The target is Altered inheritance of mitochondria protein 41, from Sordariomycetes.

Target sequence: MASTISTQALRRLASSQPTRSAFRASSASTGLQISRLYSSETTQVPPLLAKLKGDLKTAMRAKDTARLGVLRAVISATNNAAKTSTPITTDVQLVQLLRKTARGNQEAAQEARAAGREDLIEKEETQIKIIDGYIAESGVGTLGKEEMQALVEKVISDAQSEGVDEKRLSGEVMKRLMAKGGPLEGKEVDRNELAQIAKELTK

Starting binder: SEEIVEQYRELFQNLYADEPYESEEEIEEMFEDAVEYLEREFLEGGSEEGRRIYRELRRSVRRLVRNLERRFRRRMRRLRQ

This is the structural model for those sequences.
Amino acid sequence: MASTISTQALRRLASSQPTRSAFRASSASTGLQISRLYSSETTQVPPLLAKLKGDLKTAMRAKDTARLGVLRAVISATNNAAKTSTPITTDVQLVQLLRKTARGNQEAAQEARAAGREDLIEKEETQIKIIDGYIAESGVGTLGKEEMQALVEKVISDAQSEGVDEKRLSGEVMKRLMAKGGPLEGKEVDRNELAQIAKELTK
Amino acid sequence: SEEIVEQYRELFQNLYADEPYESEEEIEEMFEDAVEYLEREFLEGGSEEGRRIYRELRRSVRRLVRNLERRFRRRMRRLRQ
């Protein structure tokens, strides 16, 4: 009974004060990101995910429909992934999810274009722009084609100097590239393009 | 509709349940933000199904807020003593 009464009293008090934004500002630390202050150093929440959750709350208040659609879909996908054997626990994995989501938007835009629905094309392209913005802001290093080639060449050279048989070179190179703690650790990379580069350079 | 309710229940749990908070006022503000969003998402269309989903989700968020307030009060008592 007492806890129910105090909950109702708090809600009545809050709803009777129309300056909720001012109250929040006066009770918050100066310029501090609350999610950063609240995130303990022992949590395993990726920093980009924390930003996406904070931005979802902001978009809910601002009624930013396009951003809401993107953020809700991405955060729901992370929830679903947490129920599988492949949870998203790093910013690299989250950037990969963002790119997959943008490809889905591109496919939807192509379908909308075929149907002559310009309004749907614009909606999808706006969401792609939002997703690209998050990828750019992520701080996740993305390997370009030239960087991938240089890395693969180095791994090939190292394997050859260790006497790895030419017949097995391609497999050993891919094994070393994908190894935990290997040269790709913490980097986002197009795995299909990487595999193609490795195949070409080990012919 | 049960799938929609569960999706949003899970979303709010993910957004709010593990987040630390500095005051009961902050917890109540989060509740009001969530309710305002649910009103726009489900009540503006005027449908009976939307009203049903809104009521279910508002109830779920209220339970979450109550649990957060209890946890906060317990934490404050430990820190003061």

All structures and changes in binding described here were computed rather than measured.

The first trial put leucine in place of the binder's Pro20 and lysine in place of its Glu41, with an unfavorable predicted effect on binding. Pro20, in a loop, had only grazed the target's Ser39, whereas Glu41, on helix 2, had formed a salt bridge with the target's Arg72. The variant could not be docked reliably. A positive charge facing that arginine was a plausible cause, though the two mutations were not separated.

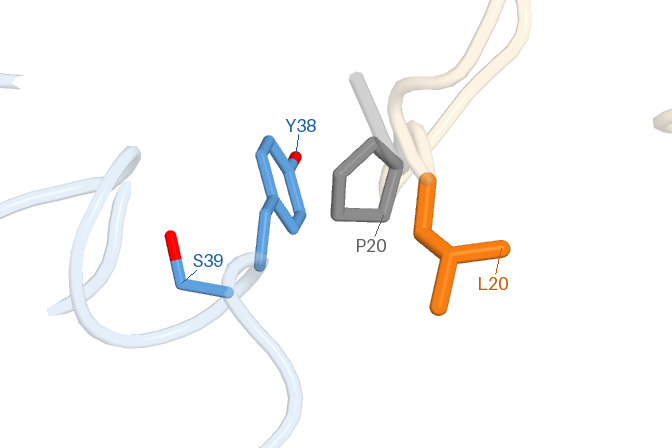
Leucine in place of binder Pro20, overlaid on the earlier pose near target Tyr38 and Ser39, with the old side chain gray, the new one orange and target residues blue. Here and below, any dashes link polar atoms that lie close in one sampled model; the text goes by what most predictions agree on, which may be fewer bonds.

As for glutamate in place of Pro20 with aspartate in place of Glu36, the binder ended up binding better in the prediction. The pose shifted, but neither Glu20 in the loop nor Asp36 on helix 2 made a lasting contact with the target, so the contacts did not explain the gain. This variant became the current lead.

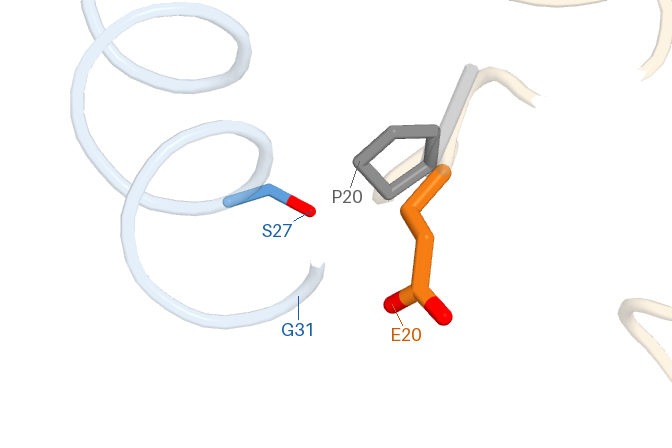
Glutamate in place of binder Pro20, shown in the new pose with target Ser27 and Gly31.

With tryptophan in place of Glu29 and glutamine in place of Glu32, predicted binding strength fell far below that of the current lead. Neither helix 2 glutamate had engaged the target steadily, yet the variant had no dependable pose. No lost contact accounted for this, and the pair was dropped.

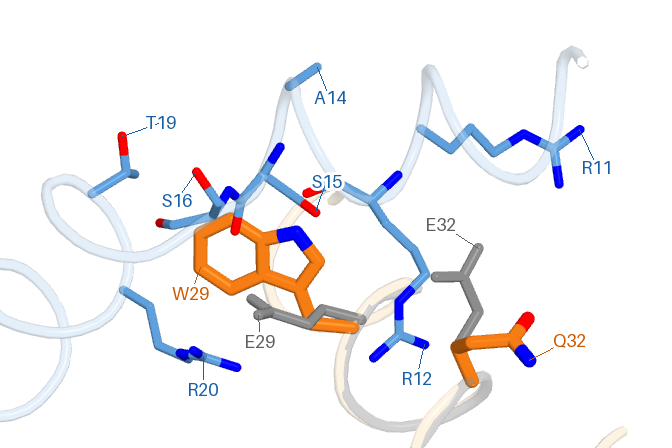
Tryptophan and glutamine in place of binder Glu29 and Glu32, overlaid on the earlier pose near target Arg11, Arg12 and Arg20.

The modelled grip on the target loosened sharply with tryptophan in place of Leu11. This helix 1 leucine had nestled against the target's Leu56, Arg72 and Ile75, and without it the binder found no convincing placement. As the only mutation, tryptophan bore the responsibility, probably because its rigid double ring was too large for the space.

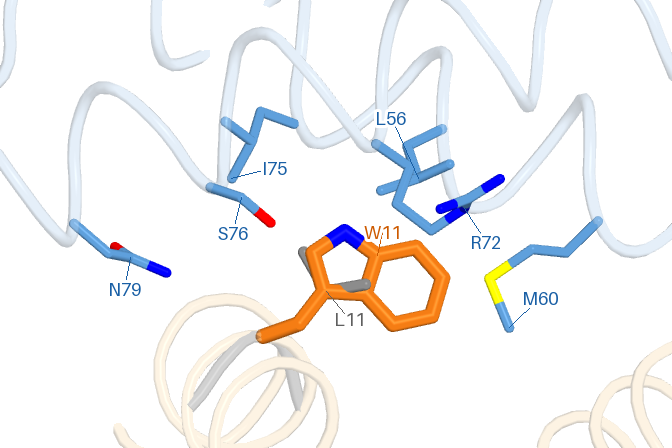
Tryptophan in place of binder Leu11, overlaid on the earlier pose among target Leu56, Arg72 and Ile75.

Alanine in place of Glu26, together with serine in place of Glu32, was predicted to be neutral for binding. The pose moved somewhat, but these helix 2 positions had no stable contact with the target before or after, consistent with their charges mattering little. The current lead stood.

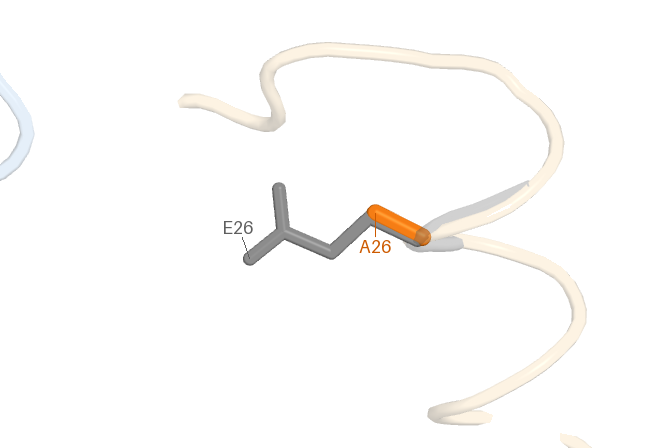
Alanine in place of binder Glu26, shown in the new pose with no target residue close enough to draw.

With glutamate in place of Leu11 and methionine in place of Tyr21, the binder was expected to bind worse. In a different pose, Glu11 formed a salt bridge with the target's Arg72 but gave up the leucine's packing, including that on Leu56 and Ile75. Binder loop position 21 held no steady contact either way. The ion pair apparently could not repay the lost hydrophobic contact, and the variant was set aside.

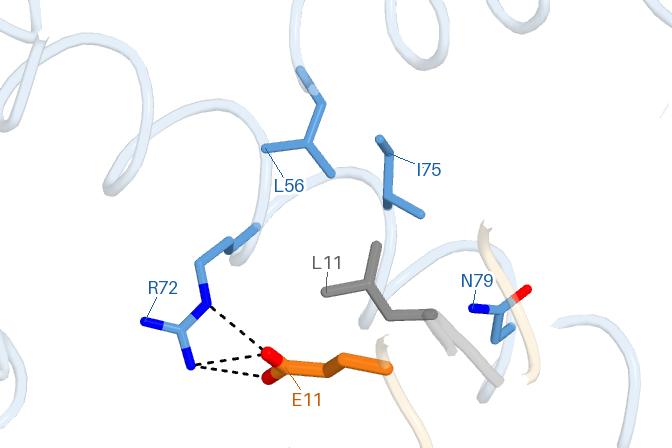
Glutamate in place of binder Leu11, with target Leu56, Arg72, Ile75 and Asn79.

Binding strength with serine in place of Asn14 was computed to be far higher than for the current lead. The asparagine, on helix 1, had hydrogen-bonded to the target's Lys53 and Asn79 and leaned on the latter. Serine kept a hydrogen bond to Asn79 and made one to Lys53 through the backbone, in a shifted pose. The smaller polar side chain may have let the helix settle more comfortably while satisfying the same partners. This became the current lead.

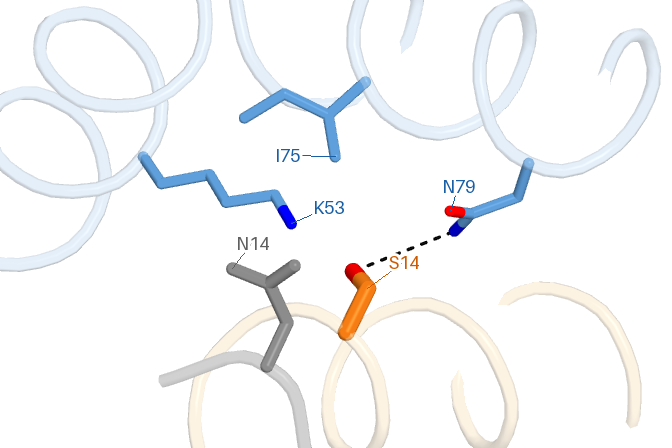
Serine in place of binder Asn14, with target Lys53, Ile75 and Asn79.

The predicted grip slackened greatly with aspartate in place of Glu10 and phenylalanine in place of Leu11. Phe11 still lay against the target's Leu56, Arg72 and Ile75, but the pose shifted, and Asp10 merely brushed Asn79 and Lys83 where the glutamate had formed a salt bridge with Lys83. The bulkier ring may have nudged helix 1 beyond the shorter acid's reach. The pair was not kept.

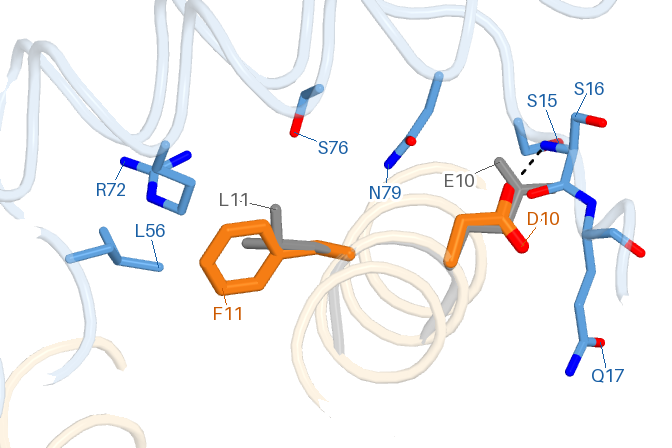
Aspartate and phenylalanine in place of binder Glu10 and Leu11, shown in the new pose with target Leu56, Arg72, Ser76 and Asn79.

Aspartate in place of Glu10, this time with phenylalanine in place of Arg40, had a favorable predicted effect. The pose was different, and Asp10 kept the salt bridge to the target's Lys83, which cast suspicion on Phe11 in the previous trial. On helix 2, Arg40 had hydrogen-bonded to the backbone of the target's Met60, but had also pressed its positive charge close to Lys63. Phe40 lost the hydrogen bond and kept the packing on Lys63. Relief of that repulsion was a reasonable explanation, although neither mutation was tested alone. Both were carried into the new current lead.

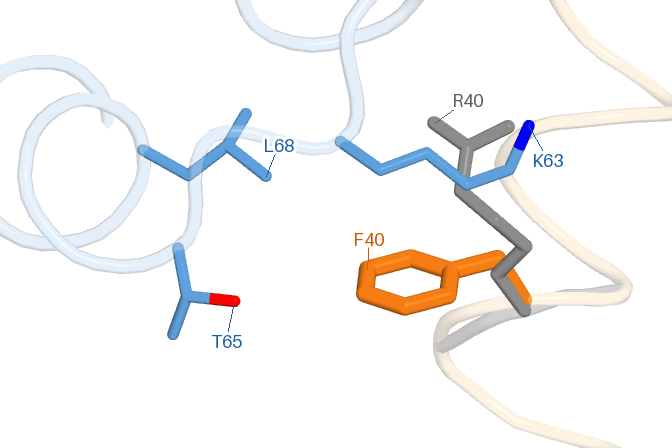
Phenylalanine in place of binder Arg40, shown in the new pose with target Lys63, Thr65 and Leu68.

As for glutamate in place of Asp18 with isoleucine in place of Glu19, the binder ended up with much poorer modelled binding. In an altered pose, Glu18 gained packing on the target's Lys53, but Ile19 could not replace the salt bridge from Glu19 to the target's Lys57. That loss suggested the loop needed its acid at position 19, and the current lead was retained.

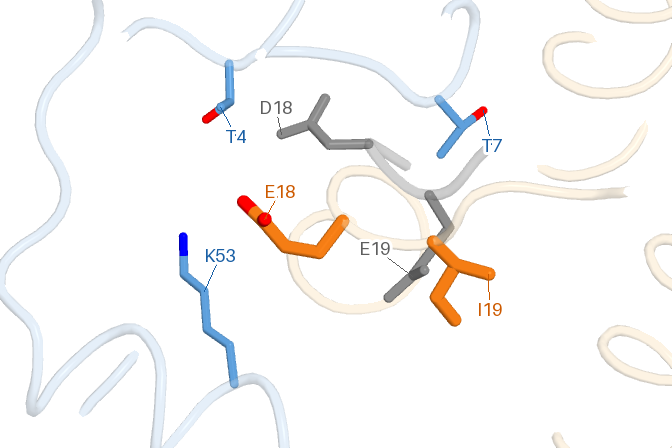
Glutamate and isoleucine in place of binder Asp18 and Glu19, shown in the new pose with target Thr4, Thr7 and Lys53.

Predicted binding strength for glycine in place of Leu15 with phenylalanine in place of Tyr37 was far below the current lead's. Leu15, on helix 1, had rested against the target's Lys53, Leu56, Lys57 and Met60, with a backbone hydrogen bond to Lys57. Glycine hardly reached Leu56. On helix 2, Phe37 preserved the tyrosine's packing on the target's Met60 and Leu68 but lacked the hydroxyl to bond with Arg72. The pose changed, and either loss could have contributed. Neither mutation was kept.

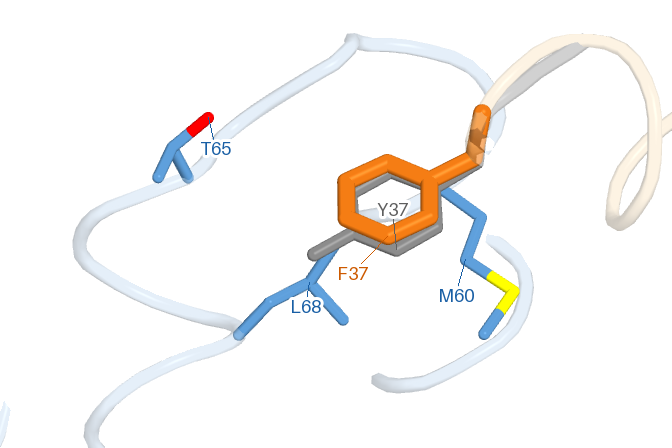
Phenylalanine in place of binder Tyr37, shown in the new pose with target Met60, Thr65 and Leu68.

The computed grip loosened considerably with glutamate in place of Asp36 and tyrosine in place of Glu41. By now Asp36 had acquired a salt bridge with the target's Lys63, and glutamate maintained it in a different pose. Tyr41, however, traded the salt bridge with the target's Arg72 for glancing contact with Thr65 and Leu68. As in the first trial, removing the Glu41 charge looked the likelier cause, and the variant was discarded.

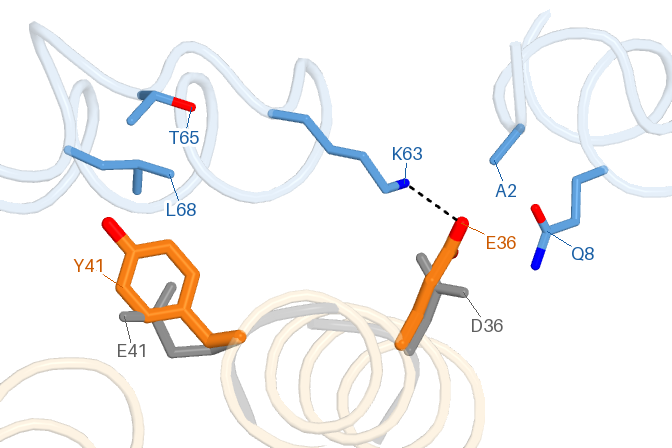
Glutamate and tyrosine in place of binder Asp36 and Glu41, shown in the new pose with target Lys63, Thr65 and Leu68.

Tyrosine in place of Phe12 had an essentially neutral effect on predicted binding. Despite a shift in pose, either ring on helix 1 only skimmed the target's Met60, and the added hydroxyl found no partner on the target. The current lead kept its phenylalanine.

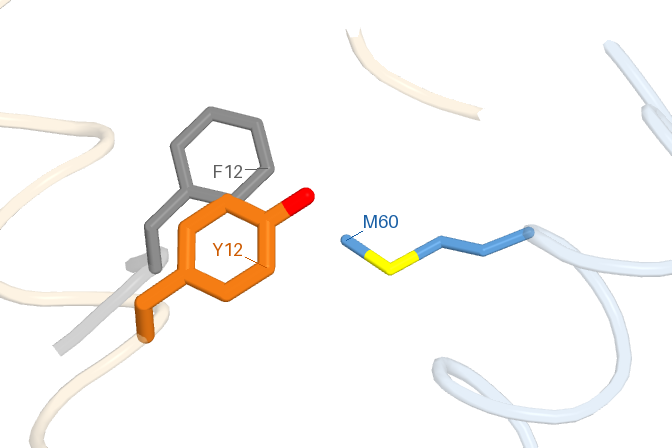
Tyrosine in place of binder Phe12, with target Met60.

With asparagine in place of Asp18 and arginine in place of Glu20, the binder was expected to bind about as well as before. The pose differed, but neither loop position held on to the target before or after, which may be why even a charge reversal was tolerated. The current lead was unchanged.

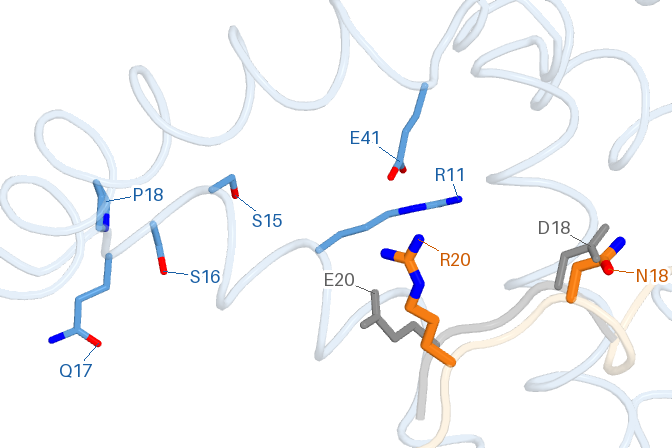
Asparagine and arginine in place of binder Asp18 and Glu20, with target Arg11, Gln17 and Glu41 among the residues drawn.

Modelled binding strength with phenylalanine in place of Leu11 and glutamate in place of Tyr16 was much lower than for the current lead. In a changed pose, Phe11 kept the target's Leu56 and Arg72 but exchanged Ile75 for Met60 and Leu68. Farther along helix 1, Glu16 lost the tyrosine's packing on the target's Lys57 and formed no salt bridge in return. A poorly fitting ring and the lost packing may both have counted, and the pair was rejected.

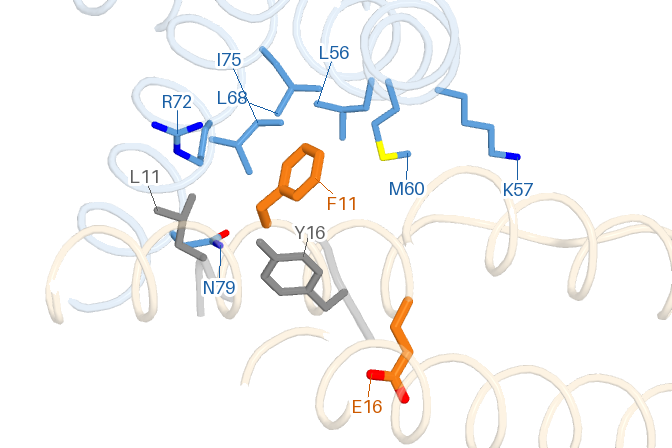
Phenylalanine and glutamate in place of binder Leu11 and Tyr16, with target Leu56, Lys57, Met60, Leu68, Arg72 and Ile75.

The predicted grip weakened severely with tyrosine in place of Leu11 and histidine in place of Asp33. Leu11 had occupied its usual site, while Asp33, on helix 2, had lain against the target's Arg61 and formed a salt bridge with it. No trustworthy pose emerged, so new contacts could not be read. Another aromatic ring at position 11 and the missing acid were both plausible causes, and neither mutation was adopted.

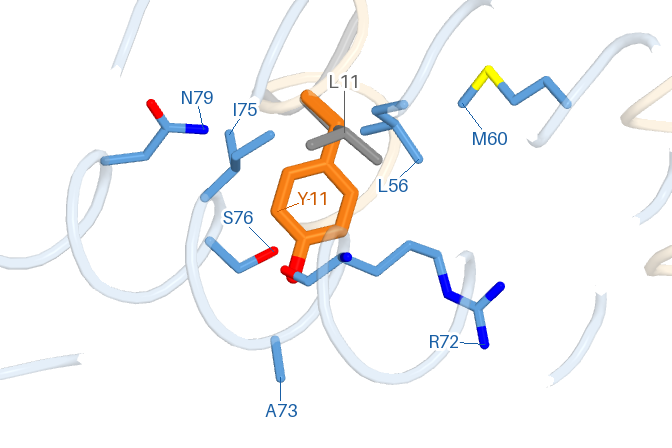
Tyrosine in place of binder Leu11, overlaid on the earlier pose among target Leu56, Met60, Arg72 and Ile75.

Asparagine in place of Ser14, with glutamate in place of Leu15, was strongly unfavorable for predicted binding. In a different pose, Asn14 lost the serine's hydrogen bonds and scarcely met the target's Asn79. Glu15 packed on the target's Lys53 and Leu56 and formed a salt bridge with Lys53, but let go of Lys57 and Met60. Undoing the earlier serine gain probably compounded the loss of the leucine, and the current lead stayed.

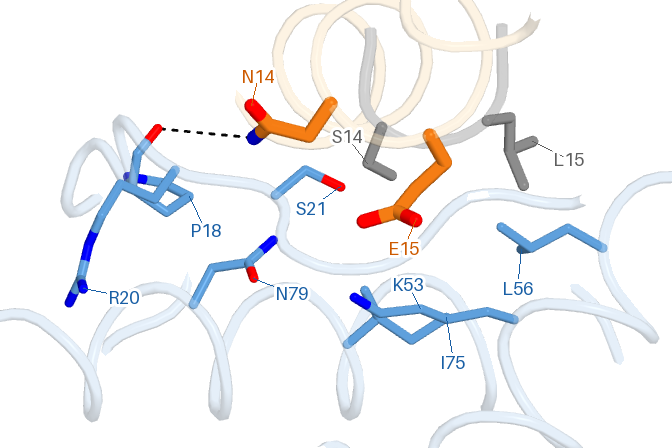
Asparagine and glutamate in place of binder Ser14 and Leu15, shown in the new pose with target Lys53, Leu56, Ile75 and Asn79.

The best design overall came from the ninth trial and carried Asp10, Ser14, Glu20, Asp36 and Phe40. It was predicted to bind far better than the starting binder, with a confidently modelled interface.

Final binder: SEEIVEQYRDLFQSLYADEEYESEEEIEEMFEDAVDYLEFEFLEGGSEEGRRIYRELRRSVRRLVRNLERRFRRRMRRLRQ

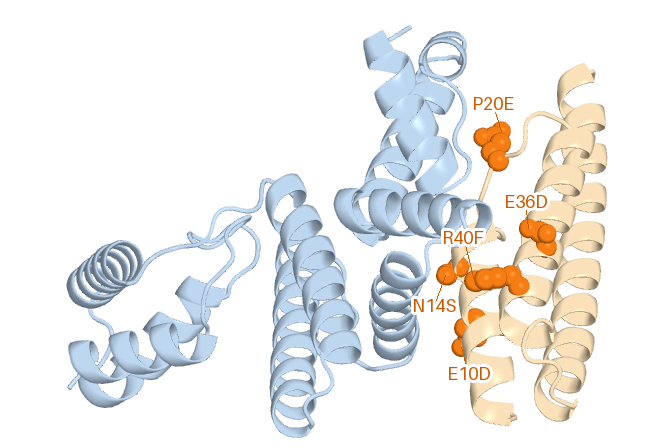
The whole final complex, with the target pale blue, the binder pale orange and side chains that differ from the start as orange spheres.

For this target, the predictions favored a compact hydrophobic center on the binder: Leu11 against the target's Leu56, Arg72 and Ile75, and Leu15 against its Lys53, Leu56, Lys57 and Met60. Beside them, small polar Ser14 suited the target's Lys53 and Asn79, and gave the only gain traceable to a single mutation. The binder's Tyr37 covered Met60 and Leu68 and, like Tyr8, hydrogen-bonded to the target's Arg72, while binder Tyr16 lay on Lys57 and binder Gln7 bonded to Ser76.

Around that center, the predictions favored acids facing the target's basic residues: binder Asp10 with Lys83, Glu19 with Lys57, Asp33 with Arg61, Asp36 with Lys63 and Glu41 with Arg72. An uncharged ring at binder position 40 also appeared to suit Lys63. They argued against aromatic or charged replacements for Leu11, glycine or glutamate at position 15, asparagine at 14, and removal of the acids at 19, 33 and 41, though most of that evidence came from paired mutations. In the models, a new salt bridge never made up for a lost leucine.